# Interface substitutions in a nanobody against a Pseudonocardiaceae DUF7674 domain-containing protein

Target sequence: MADWRTRAASLLPELTAVVERESWSCHVFLTELWQLALDGHREDDRDLLTRVYGFAHWCFRQEQFLANAAVVSFYEHVFDEWELRDAVAPWLPTEVVDKVRPLWEWRWPQERLSEVDRLLSGSGTPGERAV

Starting nanobody (VHH): EVQLVESGGGLVQPGRSLTLSCAASGFPVYALPMGWYRQAPGKQRELVAAIGSGYTKYADSVKGRFTISRDNAKNSIYLQMNSLRPEDTALYYCAAKNVILDKTYWGQGTQVTVSS

Folding the sequences together gives this model.
């Protein structure tokens, strides 16, 4: 596995205690990372969100086990707080959506899938927002 | 090398319990969605239970009777099967899904037979 601990401690000092507490599992860290992302969305903290989503995307681009952990522990859950869906959708790269969508299909009713598909097709362009 | 090895199948009477085990190697069990599938003679393979990060899912036919669990220290998942019925008779498979590679890994299966 890639050395996610060093990168996490550098990029996300807010979660240093989680890195130190978890002996070898990136899974718990990525779950806590999503909780931190929720704080960032609720506060509209763009610098925090850039670091959070940047770390998750870095994990996605690593070897297959770290990439799978990013999908199942972080990306699979980004629409769990349904009221935030409009804020979340622009942060998801197309390559990530292609890999996580089968998990959503397995979990969600069709109505929820259709709304997420709409959000990702229409609001995934950063230029549509004053950012 | 990803490998999944099921165990714990057997012949049991209706109403009894059985625990299936799936030992995984080549990946940590928390890193991939995993589950139990079953296939009765002449039928298609069907999902019985799944476990992912922060969720479980069950087929309606087993909900309330079966419980999937994960033990990271033993790198294994389990299926606790209570109140077994003859219609639960099937070959039970452990599966793990690698969504990055779009690939499902399967065990060889363990037979469960529920009969008087």
């Amino acid at each position: 596995m890639a050395d996610w601990r060093t990168r996490a401690a550098s990029l996300l000092p807010e979660l240093t205690a989680v890195v130190e507490r978890e002996s070898w599992s990136c899974h718990v860290f990525l779950t806590e990372l999503w909780q931190l992302a929720l704080d960032g969305h609720r506060e509209d903290d763009r610098d925090l969100l850039t670091r959070v989503y940047g770390f998750a995307h870095w994990c996605f681009r690593q070897e297959q086990f770290l990439a799978n952990a990013a999908v199942v522990s972080f990306y699979e859950h980004v629409f769990d707080e349904w009221e935030l869906r409009d804020a979340v959708a622009p942060w998801l790269p197309t390559e990530v959506v292609d890999k996580v969508r089968p998990l959503w299909e397995w979990r969600w009713p069709q109505e929820r899938l259709s709304e997420v598909d709409r959000l990702l097709s229409g609001s995934g362009t950063p230029g549509e927002r004053a950012v | 090398e990803v490998q999944l090895v099921e165990s714990g199948g057997g012949l049991v009477q209706p109403g009894r319990s059985l625990t299936l085990s799936c030992a995984a190697s080549g990946f940590p069990v928390y890193a991939l969605p995993m589950g139990w599938y079953r296939q009765a003679p002449g039928k298609q393979r069907e999902l019985v239970a799944a476990i992912g990060s922060g969720y479980t899912k069950y087929a309606d036919s087993v909900k309330g009777r079966f419980t999937i669990s994960r033990d990271n220290a033993k790198n294994s998942i389990y299926l606790q099967m209570n109140s077994l019925r003859p219609e639960d008779t099937a070959l039970y498979y452990c599966a793990a899904k690698n969504v990055i590679l779009d690939k499902t890994y399967w065990g060889q299966g363990t037979q469960v037979t529920v009969s008087s």

The site is mostly helical. Target F60, A67, N68, V71, K99 and L103 meet the nanobody's CDR3, while target E76, H77, W106 and R107 face CDR2. CDR1 extends from target W24, S25 and H27 across to target F65, N68 and V72.

All structures and binding effects here are computed, and only experiments could confirm them. Each mutant is compared with the parent, the best-scoring design at that point. Numbering runs sequentially along each chain rather than following an antibody scheme, and residues belong to the nanobody unless marked as the target's.

## N98→F + V99→I + I100→L

N98→F + V99→I + I100→L scores far below the starting design, which remains the parent. In the parent, N98 and the V99 backbone hydrogen-bond to target N68, and I100 rests against target F60, A67, N68 and K99. The mutant cannot be placed reliably on the target. Phenylalanine lacks the hydrogen-bonding amide of N98, but any of the three changes could be responsible.

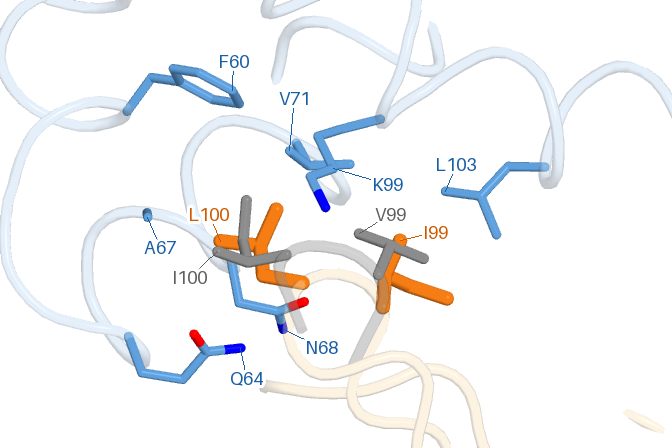
I100→L and V99→I near target F60, N68, V71 and L103, with old side chains in gray, new ones in orange and target residues in blue. The close-ups each come from a single predicted structure, whose polar contacts are dashed; the description keeps to bonds found in a majority of the models.

## L32→Y + Y55→W + N98→D

L32→Y + Y55→W + N98→D gives a predicted gain and becomes the parent. W55 keeps the tyrosine's hydrogen bond to target E76 and its contact with target R107, and also reaches target W106. Y32 still lies against target N68, and D98 still hydrogen-bonds to it. The broader indole ring is a plausible source of the gain, although its effect is not isolated.

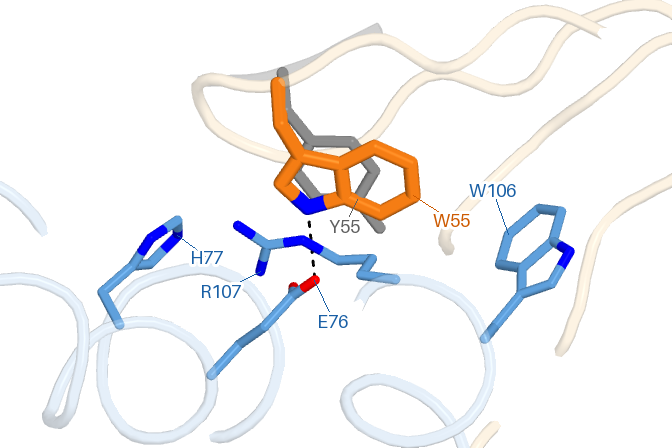
Y55→W beside target E76, W106 and R107.

## A50→T + K57→D + I100→L

A50→T + K57→D + I100→L is expected to hurt badly and is dropped. The parent's A50 touches target W106, and K57 hydrogen-bonds to that residue's backbone. No dependable arrangement emerges for the mutant. A short, acidic aspartate is unlikely to replace the lysine's bond, and the changes at 50 and 100 may disturb packing as well.

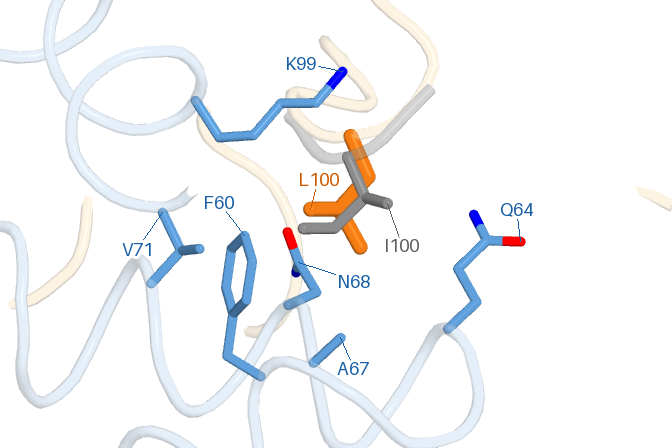
I100→L among target F60, A67, N68 and K99.

## I100→W

On its own, I100→W produces a large predicted loss, so isoleucine stays. I100 fits against target F60, A67 and N68 while making a backbone hydrogen bond with target K99. With tryptophan, the nanobody's position becomes uncertain, suggesting that the ring is too bulky for this space.

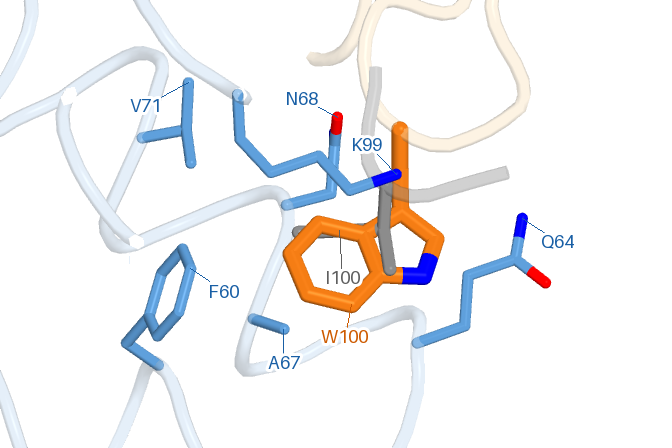
I100→W with target F60, A67, N68 and K99.

## Y30→N + S53→N

Y30→N + S53→N scores level with the parent and is not carried forward. N30 gives up the tyrosine's contact with target S25 but stays against target H27, adding a backbone hydrogen bond there. N53 keeps the backbone bond with target H77, touches target V72 and hydrogen-bonds to target S73. The changes may offset each other, or the new bonds may merely replace bonds to water.

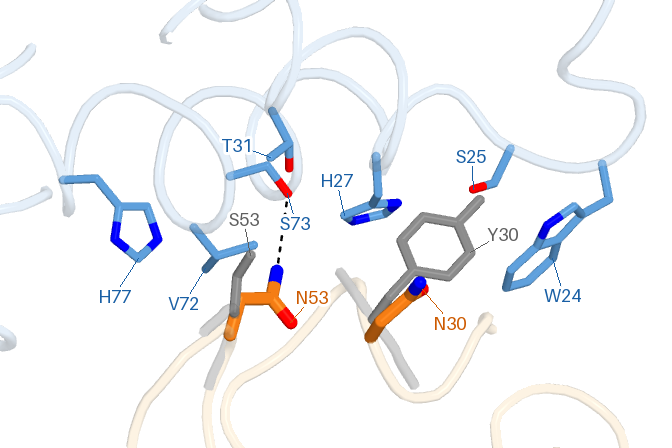
Y30→N and S53→N near target S25, H27, S73 and H77.

## Y30→L + V99→Q + I100→M

Y30→L + V99→Q + I100→M scores far below the parent and is discarded. L30 only grazes target H27, whereas tyrosine covers target S25 and H27. Q99 and M100 retain their predecessors' partners, so the contacts alone do not explain a loss this large. Placing a polar amide against target V71 and L103 may be costly, as may immobilizing a flexible methionine.

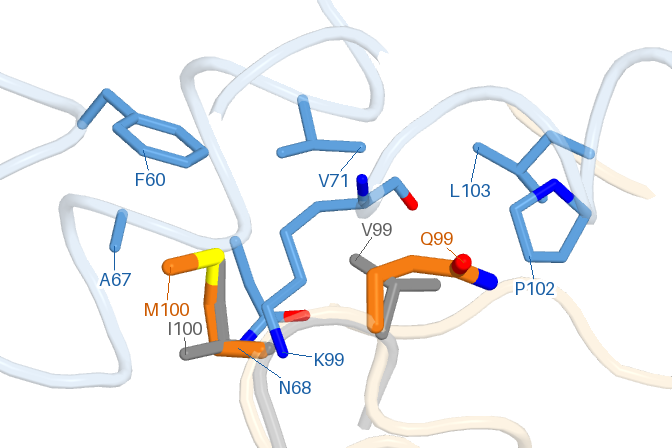
I100→M and V99→Q beside target F60, N68, V71 and L103.

## Y30→T + S53→Q + W55→N

For Y30→T + S53→Q + W55→N the result is a predicted loss, and the parent stands. N55 lacks the tryptophan's hydrogen bond to target E76, loses target W106 and scarcely reaches target R107. T30 exchanges its packing for a backbone bond with target H27, while Q53 adds contact with target V72. Removing two aromatic rings probably costs more than these additions return.

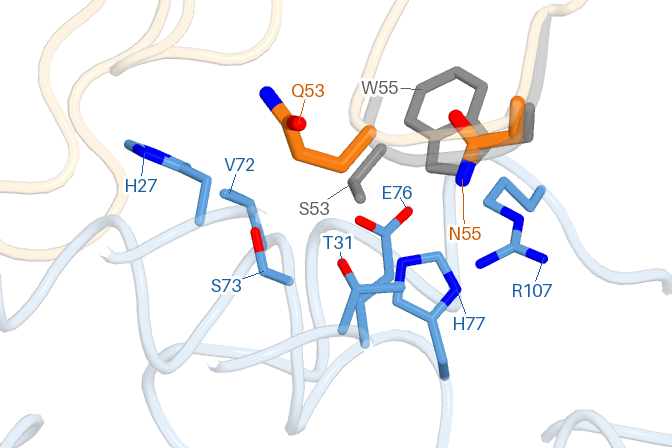
W55→N and S53→Q near target V72, E76, H77 and R107.

## F27→T + P33→L

F27→T + P33→L is predicted to be neutral, and the parent is retained. Neither residue at 27 holds a consistent contact with the target. L33 leans on target W106 instead of the proline's partners, target V72 and L103. Meanwhile Y30 picks up target F65 and S53 picks up target V72, so the mutant appears to trade one set of contacts for a comparable one.

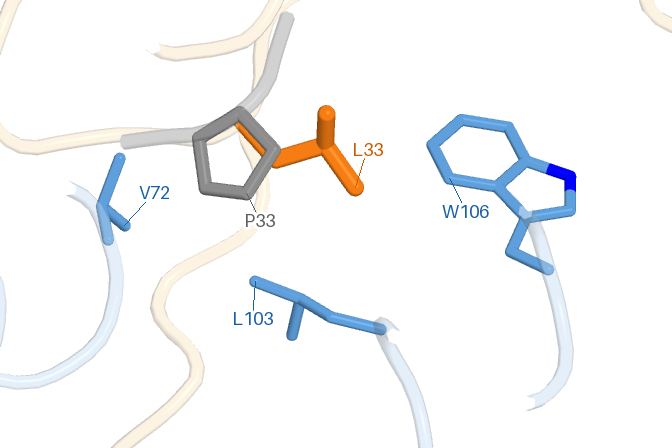
P33→L with target V72, L103 and W106.

## F27→W + I100→W

F27→W + I100→W brings a large predicted loss and is set aside. The modelled complex is too uncertain for new contacts to be assigned. Because F27 has no stable partner in the parent and I100→W alone is similarly damaging, tryptophan at 100 is probably enough to explain the result.

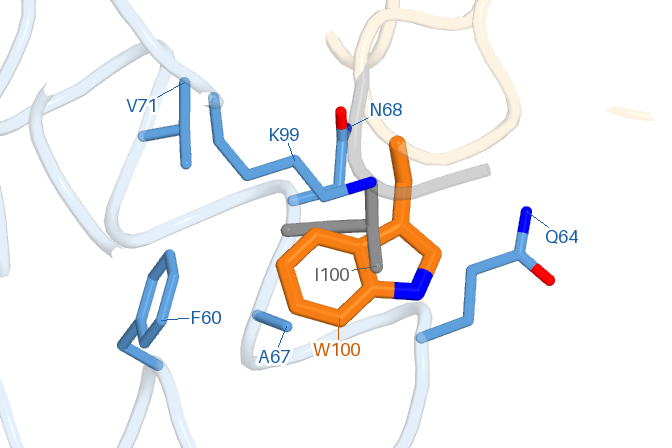
I100→W near target F60, A67, V71 and K99.

## I100→L

I100→L alone scores below the parent and is not kept. Leucine preserves contact with target A67, N68 and K99 but meets target Q64 in place of target F60. D98 and V99 both lose their hydrogen bonds to target N68, and V99 leaves target V71, although A31 gains a backbone bond with target N68. Since leucine and isoleucine are isomers, the branching of the side chain seems to matter for seating CDR3.

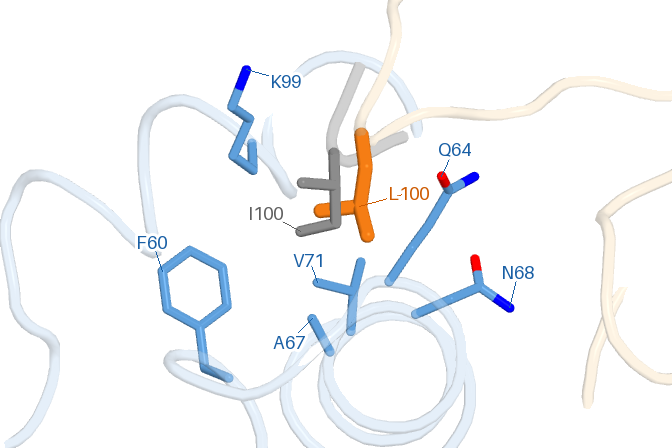
I100→L beside target F60, Q64, N68 and V71.

## Y32→L + W55→R

Y32→L + W55→R is expected to hurt, leaving the parent in place. R55 hydrogen-bonds to target H77 but abandons target E76, W106 and R107. L32 touches target F65 and N68. Contacts shift elsewhere too: A50 loses target W106, P33 loses target L103, and the nanobody's N72 meets target W24. Arginine may be a poor replacement for an indole beside the positively charged target R107, though the two substitutions are not separated.

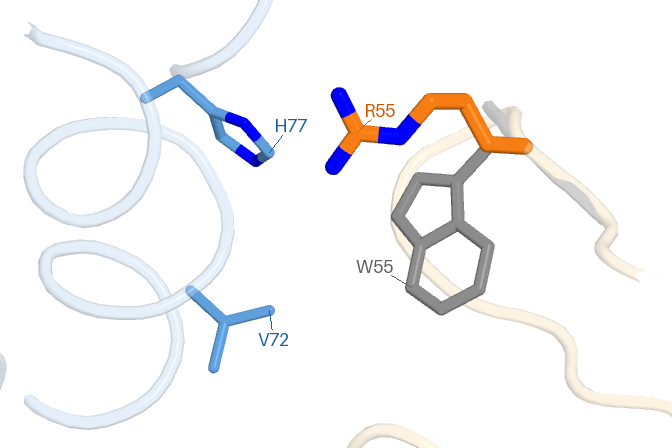
W55→R near target V72 and H77, with the parent overlaid on the mutant's pose.

## I100→D

I100→D scores far below the parent and is rejected. The mutant has no well-defined binding geometry. Isoleucine's neighbors include the nonpolar target F60 and A67, and a carboxylate would probably pay heavily for shedding water there, even with target K99 nearby.

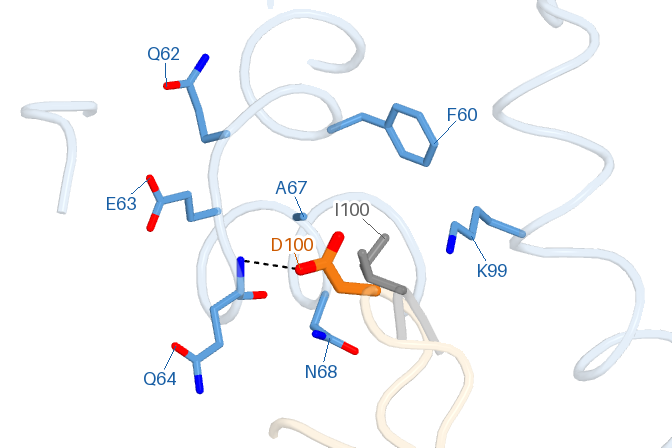
I100→D among target F60, E63, A67 and K99.

## P33→F + A50→V + I100→Y

With P33→F + A50→V + I100→Y, the predicted loss is large, and the parent is unchanged. All three substitutions enlarge residues that already touch the target: P33 at target V72 and L103, A50 at target W106, and I100 around target F60. Crowding is a reasonable inference, but the mutant's placement is too unreliable to show it.

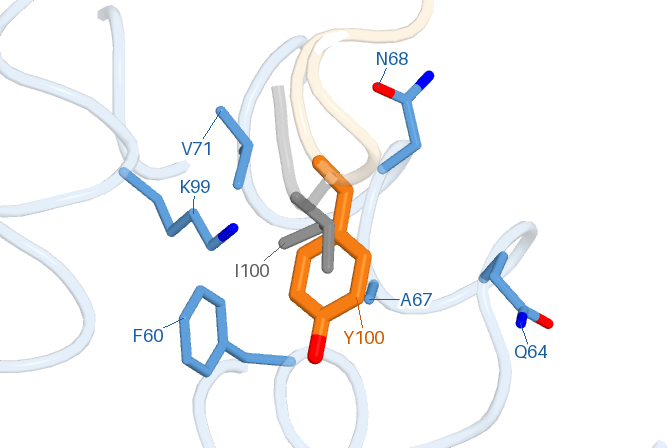
I100→Y with target F60, A67, N68 and K99.

## V29→I

V29→I scores above the parent and replaces it. Neither valine nor isoleucine makes lasting contact with the target. Nearby, however, A31 now touches target N68 and A69, and S53 reaches target V72, while I100 stops packing against target K99 but keeps its backbone bond. The benefit is presumably indirect, perhaps because the extra carbon adjusts how CDR1 sits.

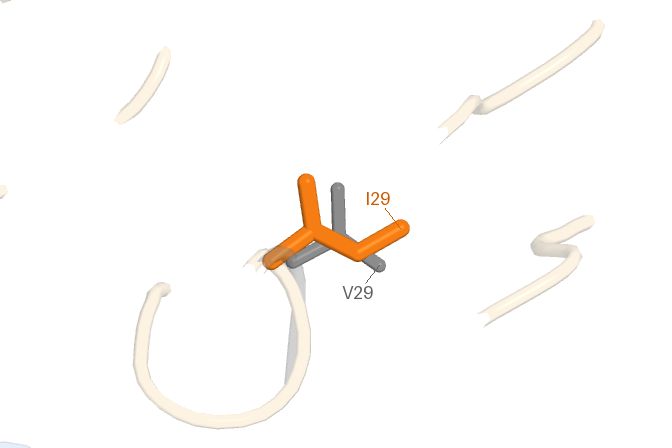
V29→I, with no target residue close enough to be drawn.

## Y30→G + S53→P + I100→N

Y30→G + S53→P + I100→N is expected to hurt severely and is not adopted. In the parent, Y30 contacts target H27, S53 has a backbone bond with target H77, and I100 lies against target F60. The mutant yields no trustworthy complex. Glycine removes a side chain, proline constrains the backbone and asparagine makes position 100 polar, so each could contribute.

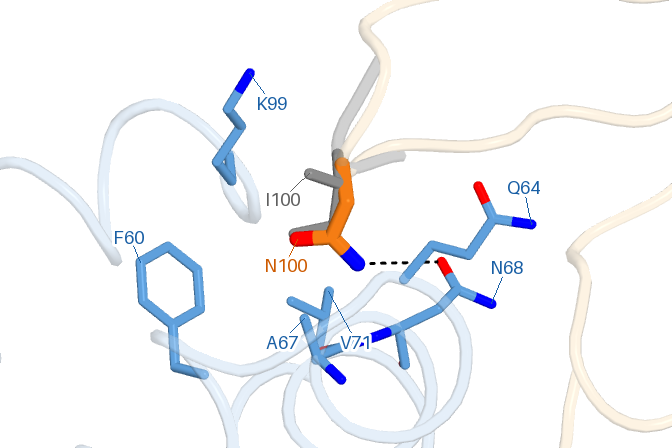
I100→N near target F60, A67, N68 and K99.

## Y30→F + K97→Y

Y30→F + K97→Y is expected to help, and this mutant becomes the parent. F30 spreads across target W24, S25, C26 and H27, where tyrosine touches only the last of these. Y97 rests on target L103, whereas lysine merely brushes target N68. Y32 also gains a hydrogen bond to target N68. Both new rings appear to improve packing, and neither can be credited alone.

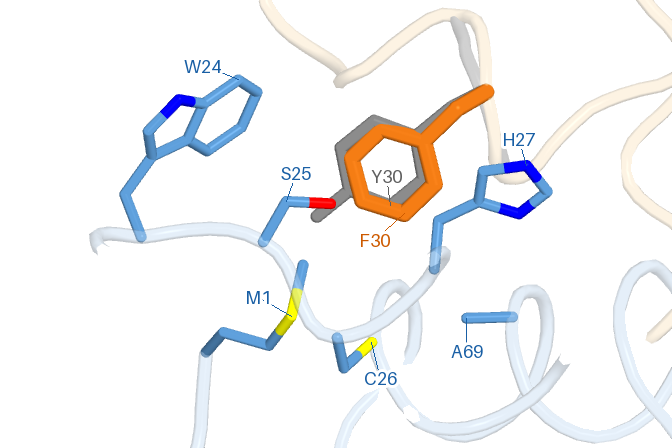
Y30→F beside target W24, S25, C26 and H27.

## Y32→D

Y32→D causes a large predicted loss, so tyrosine is retained. Aspartate still hydrogen-bonds to target N68 but loses the ring's packing against target F65 and N68. A31 also separates from target N68 and A69, and P33 from target V72. The hydrogen bond alone seems insufficient: the ring probably supports this stretch of CDR1, and the added charge may be unfavorable too.

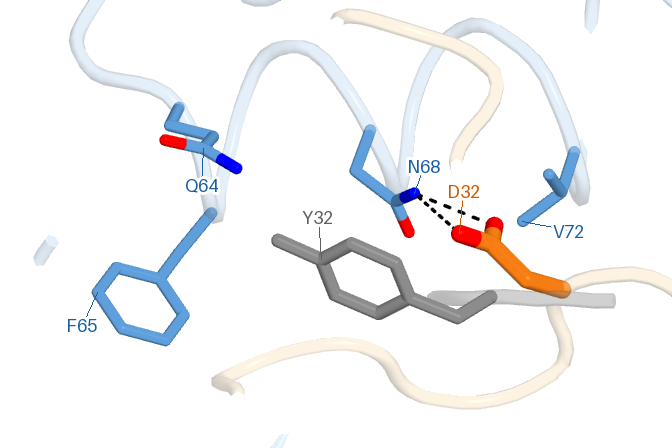
Y32→D with target F65, N68 and V72.

## W55→Y + Y97→R + D98→Y

W55→Y + Y97→R + D98→Y scores far below the parent and is dropped. Y55 still touches target W106 and R107 but makes no bond to target E76. R97 loses target L103, and Y98 replaces hydrogen bonds to target Q64 and N68 with simple contact at the latter. CDR1 also shifts, with F30 leaving target W24 and S25. The cost may therefore be spread across all three loops.

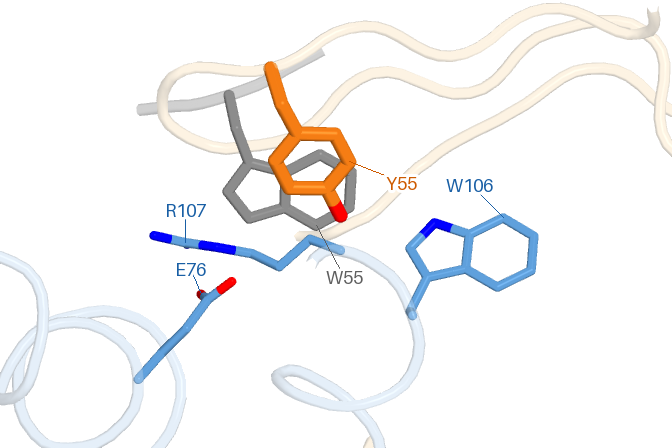
W55→Y near target E76, W106 and R107.

## The final design and what the target favors

The best design carries V29→I + Y30→F + L32→Y + Y55→W + K97→Y + N98→D. It scores far above the starting nanobody, and its interface is predicted with confidence.

Final sequence: EVQLVESGGGLVQPGRSLTLSCAASGFPIFAYPMGWYRQAPGKQRELVAAIGSGWTKYADSVKGRFTISRDNAKNSIYLQMNSLRPEDTALYYCAAYDVILDKTYWGQGTQVTVSS

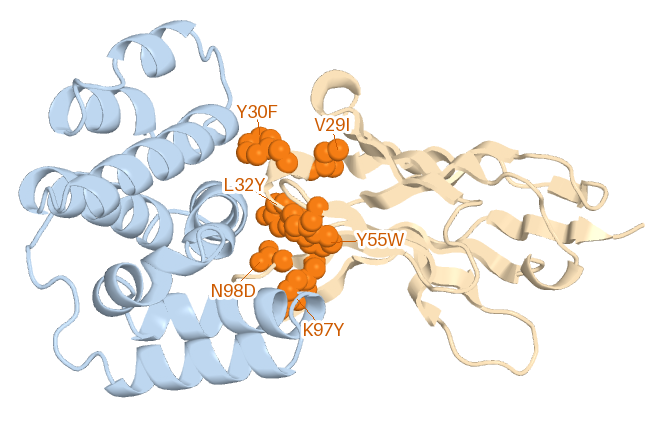
The final complex, with the target in pale blue, the nanobody in pale orange and side chains that differ from the start as orange spheres.

In CDR3, the predictions favor isoleucine at 100, against target F60 and A67. Leucine there is a predicted loss, and bulky tryptophan or charged aspartate a large one. The preferred neighbors are valine at 99 against target V71 and L103, a small hydrogen-bonding residue such as aspartate at 98 for target Q64 and N68, and tyrosine at 97 on target L103, although these are tested only in combinations.

In CDR1, the predictions favor tyrosine at 32, which both covers target F65 and hydrogen-bonds to target N68, and isoleucine at 29 as indirect support. Phenylalanine at 30 suits target W24 through H27, though its share of the gain is unresolved. In CDR2, they favor tryptophan at 55, again on evidence from combined substitutions, because it bonds to target E76 while spanning target W106 and R107. L47, A50 and K57 complete the contacts around target W106.

Positions 27, 30, 33 and 53 tolerate some paired changes with little predicted effect. The changes to avoid are replacing I100, putting aspartate at 32, and trading the ring at 55 for a small polar or charged side chain.